# Mutations in a minibinder against a Bradyrhizobium Rieske domain-containing protein

The target was a Rieske domain-containing protein from Bradyrhizobium.

Target sequence: MTTTTTSWKHLCAAAKLREGEPLGFTVDELRIGLYKIDDEIFATDDVCPHAFALLSTGFIEGHVVECPLHGAMFDVRNGECHAGDYDDIRVFPVEVRDGEVYVNIDGAAAA

Starting binder sequence: GRYEEFERLYDEFIRYVEERRRYAESEDERIELESMTGTVRYYKDMLEYPDYRDNEAELDRFLRVIRHDIRRLQ

Backbone model:
């Protein structure tokens, strides 16, 4: 499966992530939101599908990110939209290797 | 009231954003600051309309966002 294994990209040191404080990264013209929740790391689309706002600047409660512009809500574990009549967001596989966070931009899951 | 509180926090938010922008070292940080600023300015524009200024629920939401943003910038 050559297309699904070729695009692991480095984002940051794992120590840079703080519980409940998301970060956003631009990788190959894609904007990725990165979340640390209960010592687990998740990655999603950062651009809210509803408007031009970044989910990484929004609110985190449990595993749900709330877009700061109009309050669209998404579960960061699976990308599922909880509030608002809008498409689900993509989630991306994440690995931590020697204290560094990598995301697989070809491995995105969408609902 | 809540409208006057938002206006006070808006001035504070702008000061924090301008300081962070001067020292921003990455494009990712600049993108974050632009997104936060866009949202807060959108709220300020909406508060020129009585329907929003007189809506306590919307104003509480705007206050929640701007307070969150100020904390993030500190």
């Amino acid at each position: 499966m050559t297309t699904t294994t070729t695009s692991w990209k480095h984002l940051c040191a794992a120590a840079k992530l703080r519980e409940g404080e998301p970060l956003g990264f631009t990788v190959d013209e894609l904007r990725i939101g990165l979340y640390k929740i209960d010592d687990e790391i998740f990655a999603t689309d950062d651009v809210c599908p509803h408007a031009f706002a970044l989910l990484s600047t929004g609110f985190i409660e449990g595993h749900v990110v709330e877009c700061p512009l109009h309050g669209a809500m998404f579960d960061v574990r699976n990308g599922e939209c909880h509030a608002g009549d809008y498409d689900d967001i993509r989630v991306f596989p994440v690995e931590v290797r020697d204290g560094e966070v990598y995301v697989n931009i070809d491995g995105a899951a969408a609902a | 009231g809540r409208y006057e509180e938002f206006e006070r926090l808006y001035d504070e938010f702008i000061r924090y954003v301008e300081e962070r922008r001067r020292y921003a070292e990455s494009e990712d940080e600049r993108i974050e600051l632009e997104s936060m600023t866009g949202t807060v300015r959108y709220y300020k524009d909406m508060l020129e309309y009585p329907d929003y200024r007189d809506n306590e629920a919307e104003l509480d939401r705007f206050l929640r966002v701007i307070r969150h943003d100020i904390r993030r910038l500190q």

All structures and binding changes described here were predicted by computation, not observed in experiments.

Round 1. For predicted binding, T39V, R64K and R72S together were strongly detrimental, and the starting design remained the running best. Thr39 had rested against target Pro68 and Leu69, Arg64 had met target Phe59 and formed a salt bridge with Glu66, and Arg72 had hydrogen-bonded to the target backbone at Pro22 and Ser56. The variant could not be placed reliably, so the cause was unresolved.

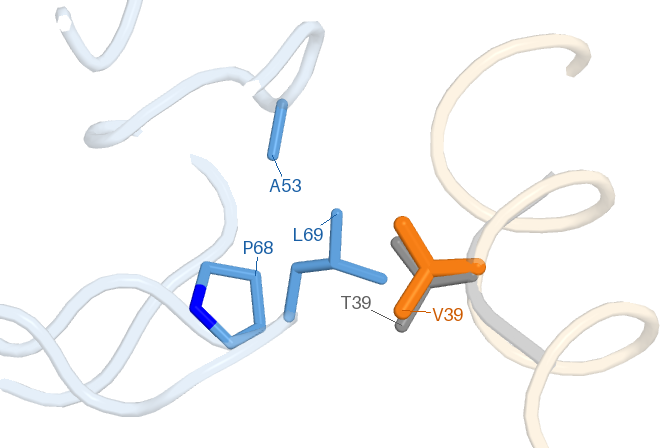
T39V near target Ala53, Pro68 and Leu69, overlaid on the earlier pose, with the old side chain gray, the new one orange and target residues blue. Dashes in these pictures mark polar contacts in a single prediction; a bond that most other predictions lack is treated as absent in the text.

Round 2. Introducing E32M and R61F increased predicted affinity, and both were carried forward. Arg61, in helix 4, had contacted target His70 and hydrogen-bonded to the Leu69 backbone; Phe61 instead lay against target Phe59, Pro68 and Gly71. Position 32 stayed peripheral. Binder Tyr43 gained packing with target Leu69 and Arg72 a salt bridge with target Glu21, while Tyr42 lost its hydrogen bond to target His70. An aromatic ring plausibly suited this largely nonpolar patch, although neither mutation was tested alone.

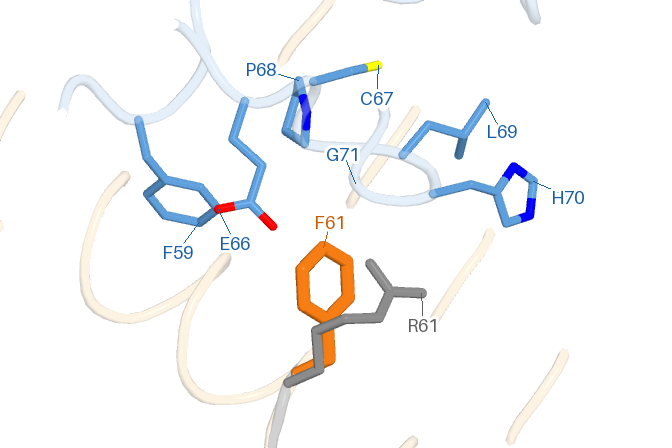
R61F with target Phe59 and the stretch from Glu66 to Gly71.

Round 3. Following D28S, S35A and D69Q, the modelled complex was much less stable than that of the running best. Ser28 still hydrogen-bonded to the target Thr26 backbone but lost the aspartate's packing on Gly24 and Phe25, and a backbone hydrogen bond replaced the salt bridge to target Arg31. Ala35 lost a hydrogen bond to target Leu54, whereas Gln69 gained one to the target Thr57 backbone. Binder Arg72 also released target Glu21. The lost charge pairs may have outweighed the new bonds.

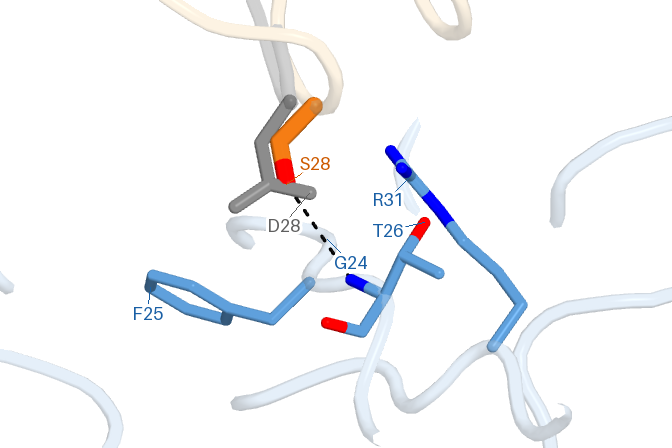
D28S with target Gly24, Phe25, Thr26 and Arg31.

Round 4. The D28P, S35V and R72H variant's predicted grip was far looser than that of the running best. No dependable binding position emerged. Proline could not supply Asp28's charge for target Arg31, valine lacked the hydroxyl that Ser35 offered target Leu54, and histidine was probably too short to span target Glu21, Pro22 and Ser56.

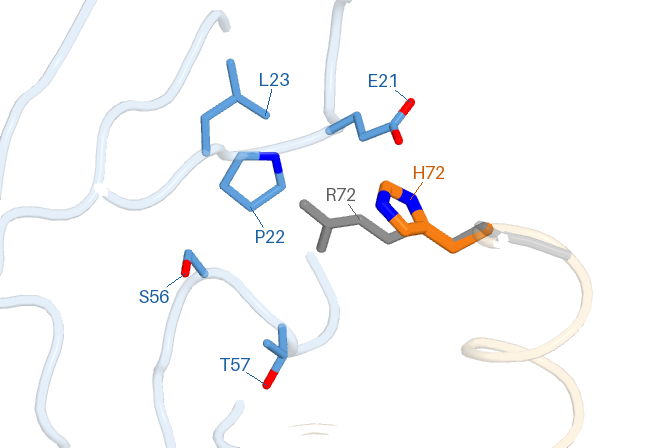
R72H near target Glu21, Pro22 and Ser56, overlaid on the earlier pose.

Round 5. In the prediction, T39I with R64T was highly detrimental to binding. Thr39, in helix 2, had touched target Leu69, and Arg64 had engaged target Phe59 and Glu66. Threonine at 64 could not form a salt bridge, but the variant's placement was too uncertain to apportion the loss.

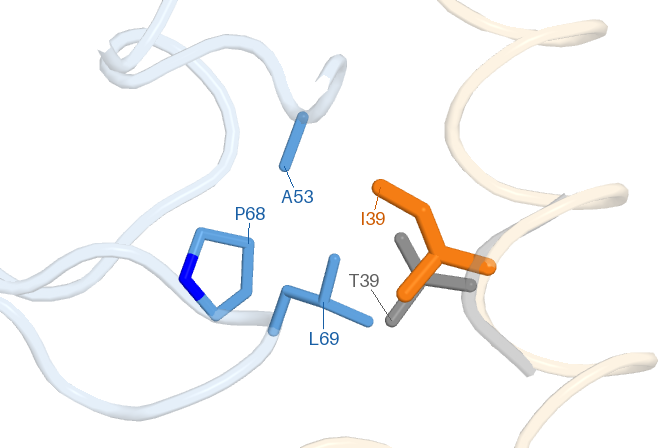
T39I near target Ala53, Pro68 and Leu69, overlaid on the earlier pose.

Round 6. Introducing F61P and R72Y sharply decreased predicted affinity. The complex could not be modelled with confidence. Proline removed the ring lying against target Phe59 and Pro68 and may have distorted helix 4, while tyrosine offered no positive charge to target Glu21.

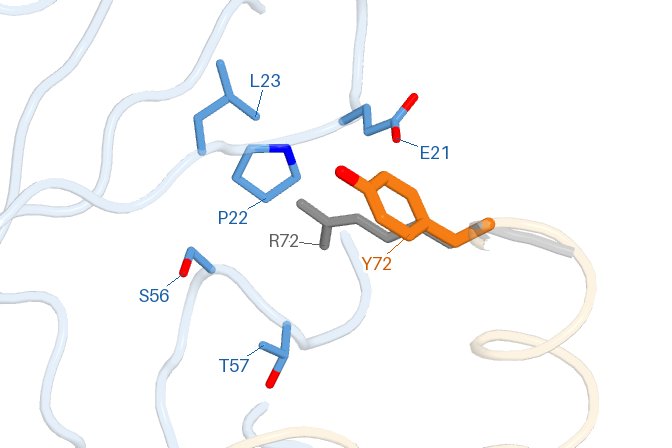
R72Y near target Glu21, Pro22 and Ser56, overlaid on the earlier pose.

Round 7. Following I14M, S35A and Y43H, the complex was predicted to be more stable, and this variant became the running best. Position 14, in helix 1, stayed off the interface. Ala35 still touched target Leu54, without serine's hydrogen bond. His43 kept the tyrosine's hydrogen bonds to the target Pro68 and Leu69 backbone but not its packing. Binder Thr39 gained contact with target Pro68, and Tyr42 packed against and hydrogen-bonded to target His70, while His68 lost a bond to target Gly58. Smaller side chains may have let helix 2 settle against the target loop. S35A was evidently tolerable here, making it a less likely cause of the loss in round 3.

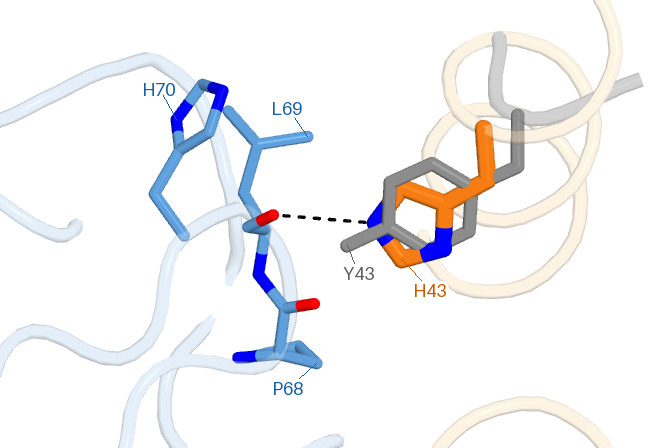
Y43H with target Pro68, Leu69 and His70.

Round 8. The Y16K and F62I variant's computed grip was about as tight as before, and the running best was retained. Neither binder position contacted the target consistently, before or after mutation, which fitted the neutral result.

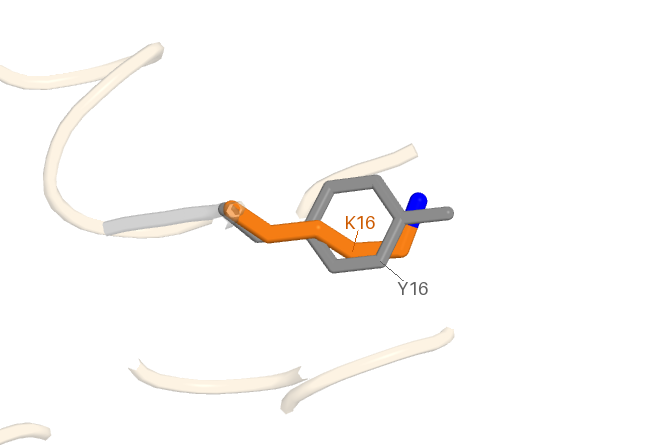
Y16K, with no target residue close enough to be drawn.

Round 9. As far as predicted binding went, H68L with R72E was strongly detrimental. Leu68 preserved the histidine's contact with target Phe59, but Glu72 kept none of the arginine's interactions with target Glu21, Pro22 and Ser56. The binder shifted, and its Phe61 left target Leu69. The charge reversal probably placed repulsion where a salt bridge had been.

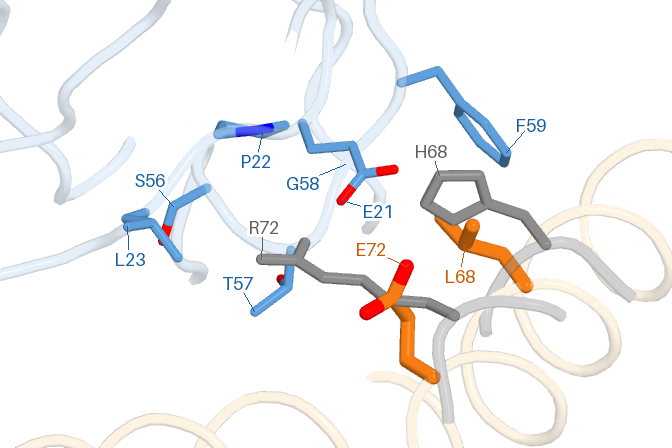
R72E and H68L with target Glu21, Pro22, Ser56 and Phe59.

Round 10. Introducing M36Y and E58I lowered predicted affinity. Tyr36 rested against target Thr57 as methionine had, and binder position 58 made no lasting contact. Elsewhere, Phe61 lost target Leu69, and Arg72 lost its hydrogen bond to target Ser56. The bulkier ring may have displaced the binder, although the contacts at the mutated sites did not explain the result.

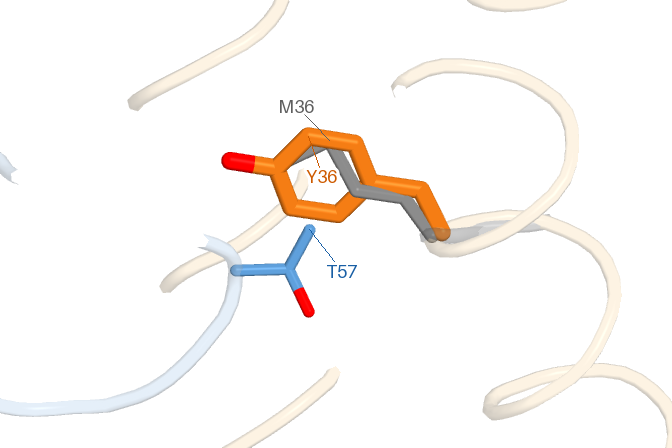
M36Y with target Thr57.

Round 11. Following V65I, H68E and R72L, the modelled complex was far less stable. Its geometry was uncertain. Val65 and His68 had both lain against target Phe59, with Val65 also touching target Pro68. The mutations added bulk and a negative charge at this nonpolar patch and removed Arg72's polar contacts, any of which could have mattered.

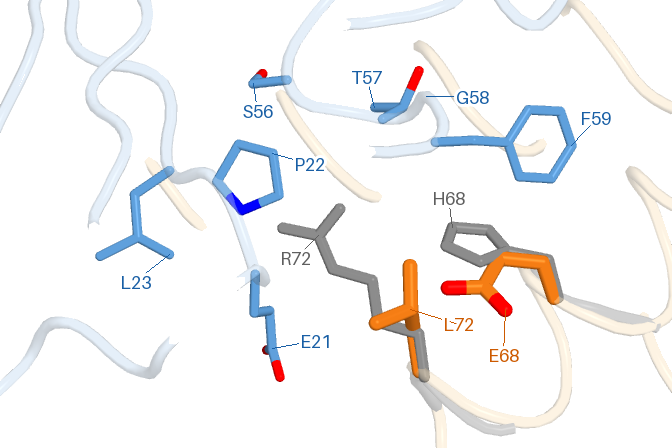
R72L and H68E near target Glu21, Pro22, Ser56 and Phe59, overlaid on the earlier pose.

Round 12. The F61Y and R64T variant's predicted grip was looser than before. Phe61 had lain along the target from Pro68 to Gly71; Tyr61 instead hydrogen-bonded to target Glu66 and the Cys67 backbone. Thr64 lost the salt bridge to Glu66 and only grazed target Phe59. The new hydrogen bonds apparently did not repay the lost packing and charge pairing.

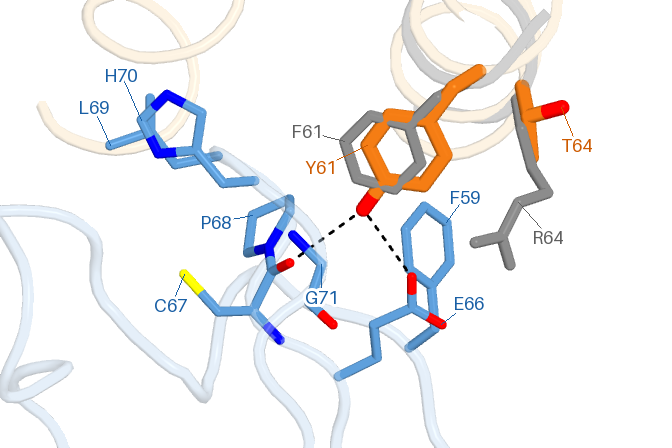
F61Y and R64T with target Phe59 and the stretch from Glu66 to Gly71.

Round 13. For predicted binding, D11P with T37V was roughly neutral, and neither was kept. Both positions, in helices 1 and 2 respectively, lacked steady target contacts throughout. Proline usually strains a helix, so this result should not be read as evidence that folding was unaffected.

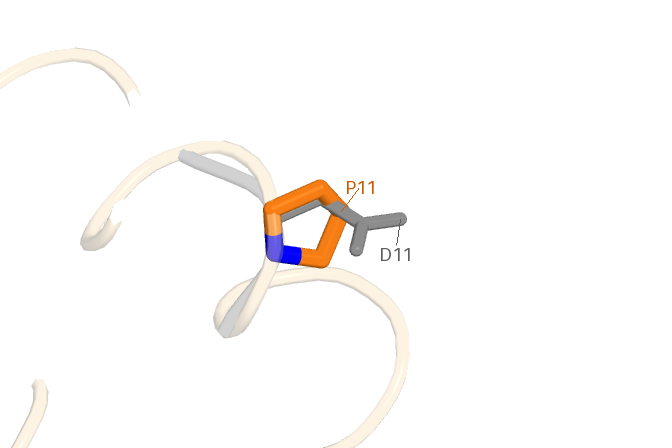
D11P, with no target residue close enough to be drawn.

Round 14. Introducing D28L and I31T decreased computed affinity. Leu28 touched target Leu23 and Phe25 but lost the hydrogen bond to target Thr26 and the salt bridge to target Arg31. Thr31 only brushed that arginine, against which Ile31 had packed. The extra nonpolar contact seemed a poor exchange at a site offering charged and polar partners.

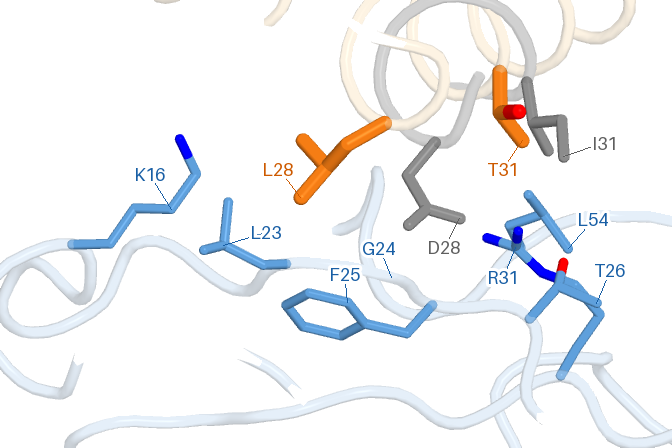
D28L and I31T with target Leu23, Phe25, Thr26, Arg31 and Leu54.

Round 15. Following I31Q and F61Y, the predicted complex was less stable. Gln31 traded packing against target Arg31 for hydrogen bonds to it and to Thr26. Tyr61 touched target Phe59 and hydrogen-bonded to Glu66 and the Cys67 and Gly71 backbone, but again gave up phenylalanine's packing along the loop. Binder Arg72 lost its salt bridge to target Glu21. As in round 12, added hydrogen bonds did not appear to replace nonpolar contact.

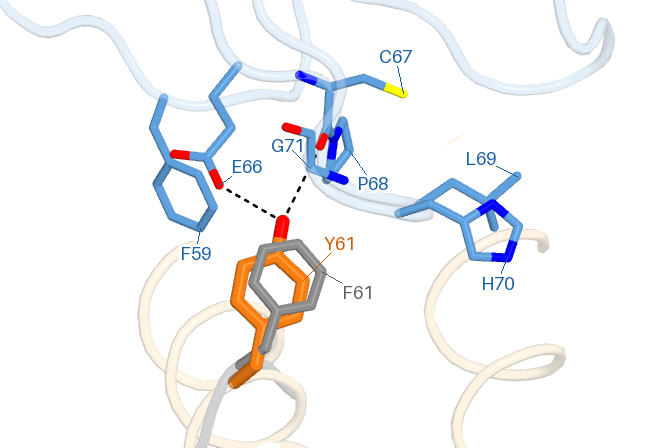
F61Y with target Phe59 and the stretch from Glu66 to Gly71.

Round 16. The M32Q, M36L and R64M variant's modelled grip was much looser. Gln32, unlike the peripheral methionine, touched target Leu23 and hydrogen-bonded to the Pro22 and Ser56 backbone, where it may have competed with binder Arg72. Leu36 kept contact with target Thr57, and Met64 kept target Phe59 but lost the Glu66 salt bridge. Binder Glu29 gained a salt bridge with target Lys16, while Arg72 lost its own with target Glu21 and Phe61 left target Leu69.

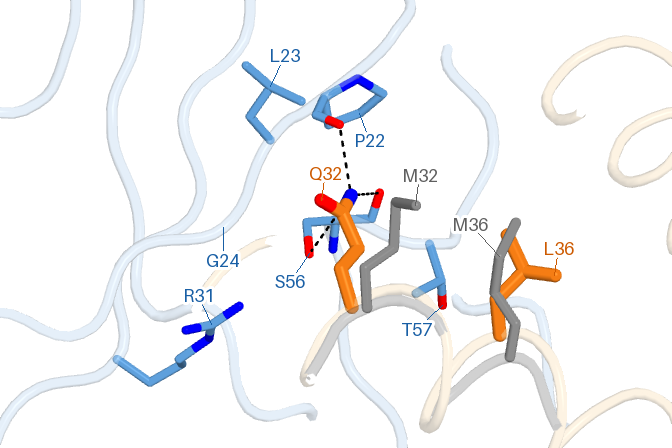
M32Q and M36L with target Pro22, Leu23, Ser56 and Thr57.

Round 17. In the prediction, T39Y with F61H was very detrimental to binding. Tyr39 kept threonine's contacts with target Pro68 and Leu69 and also reached Ala53 and the Leu54 backbone. His61 replaced phenylalanine's packing with a hydrogen bond to the target Pro68 backbone. Binder Tyr42 lost target His70, and His43 lost its bond to target Pro68, suggesting that the larger residue at 39 had crowded its neighbors off the loop.

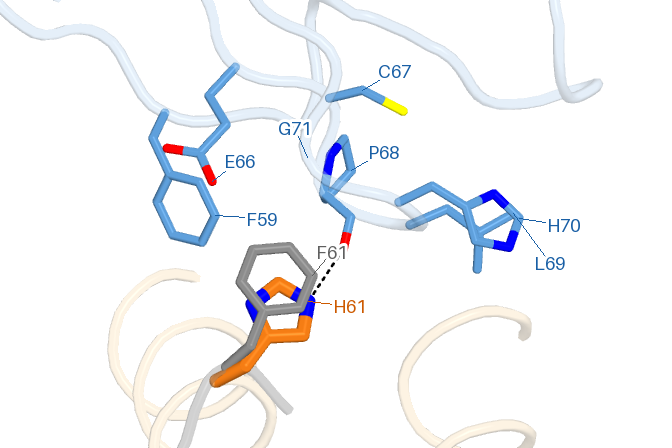
F61H with target Phe59 and the stretch from Glu66 to Gly71.

Round 18. Introducing R64M and V65D decreased predicted affinity. Both new residues still touched target Phe59, but Met64 lost the salt bridge to target Glu66, and Asp65 lost valine's contact with target Pro68. Binder Phe61 also left target Leu69. Removing a positive charge and adding a negative one probably suited this nonpolar patch and its neighboring glutamate poorly.

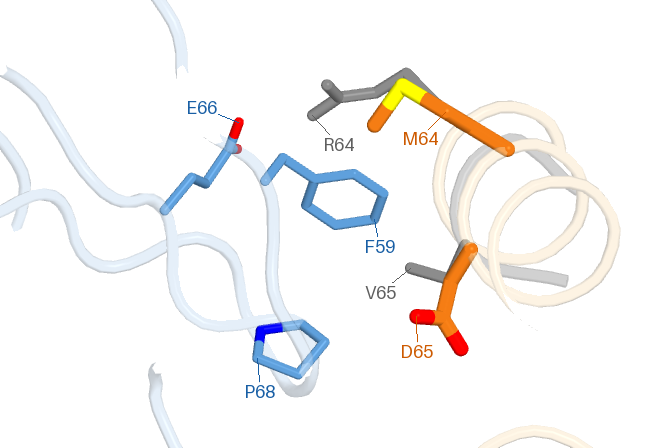
V65D and R64M with target Phe59, Glu66 and Pro68.

The best design overall came from round 7 and carried I14M, E32M, S35A, Y43H and R61F. It was predicted to bind far better than the starting design, with a confidently modelled interface.

Final binder sequence: GRYEEFERLYDEFMRYVEERRRYAESEDERIMLEAMTGTVRYHKDMLEYPDYRDNEAELDFFLRVIRHDIRRLQ

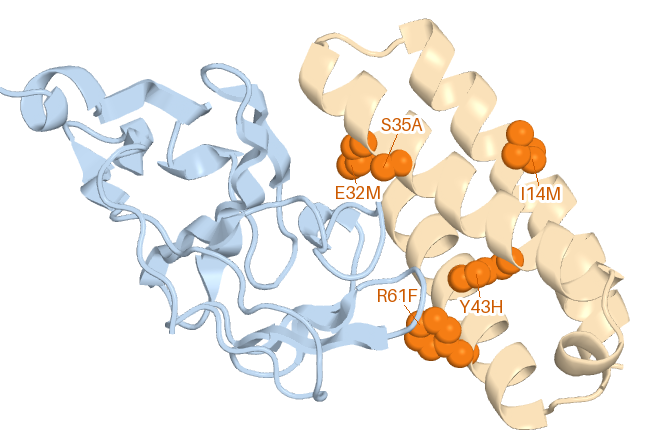
The whole final complex, with the target pale blue, the binder pale orange and side chains that differ from the start as orange spheres.

Because mutations were always combined, preferences at individual positions remain inferences. The predictions favored a nonpolar center on helix 4, with Phe61 along the target loop from Pro68 to Gly71, and Val65 and His68 against target Phe59. On helix 2, they favored a small Thr39 beside that loop, with Tyr42 and His43 hydrogen-bonding to it. Ile31, Ala35 and Met36 supplied packing against target Arg31, Leu54 and Thr57, respectively.

Around this center, the predictions favored complementary charges: binder Asp28 for target Arg31, Arg64 for target Glu66, and Arg72 for target Glu21 and the nearby backbone. Every variant that replaced any of these residues, or Thr39, fared worse. The predictions also disfavored combinations that put tyrosine, histidine or proline at 61, or acidic residues at 65, 68 or 72, and those that traded established packing for extra hydrogen bonds.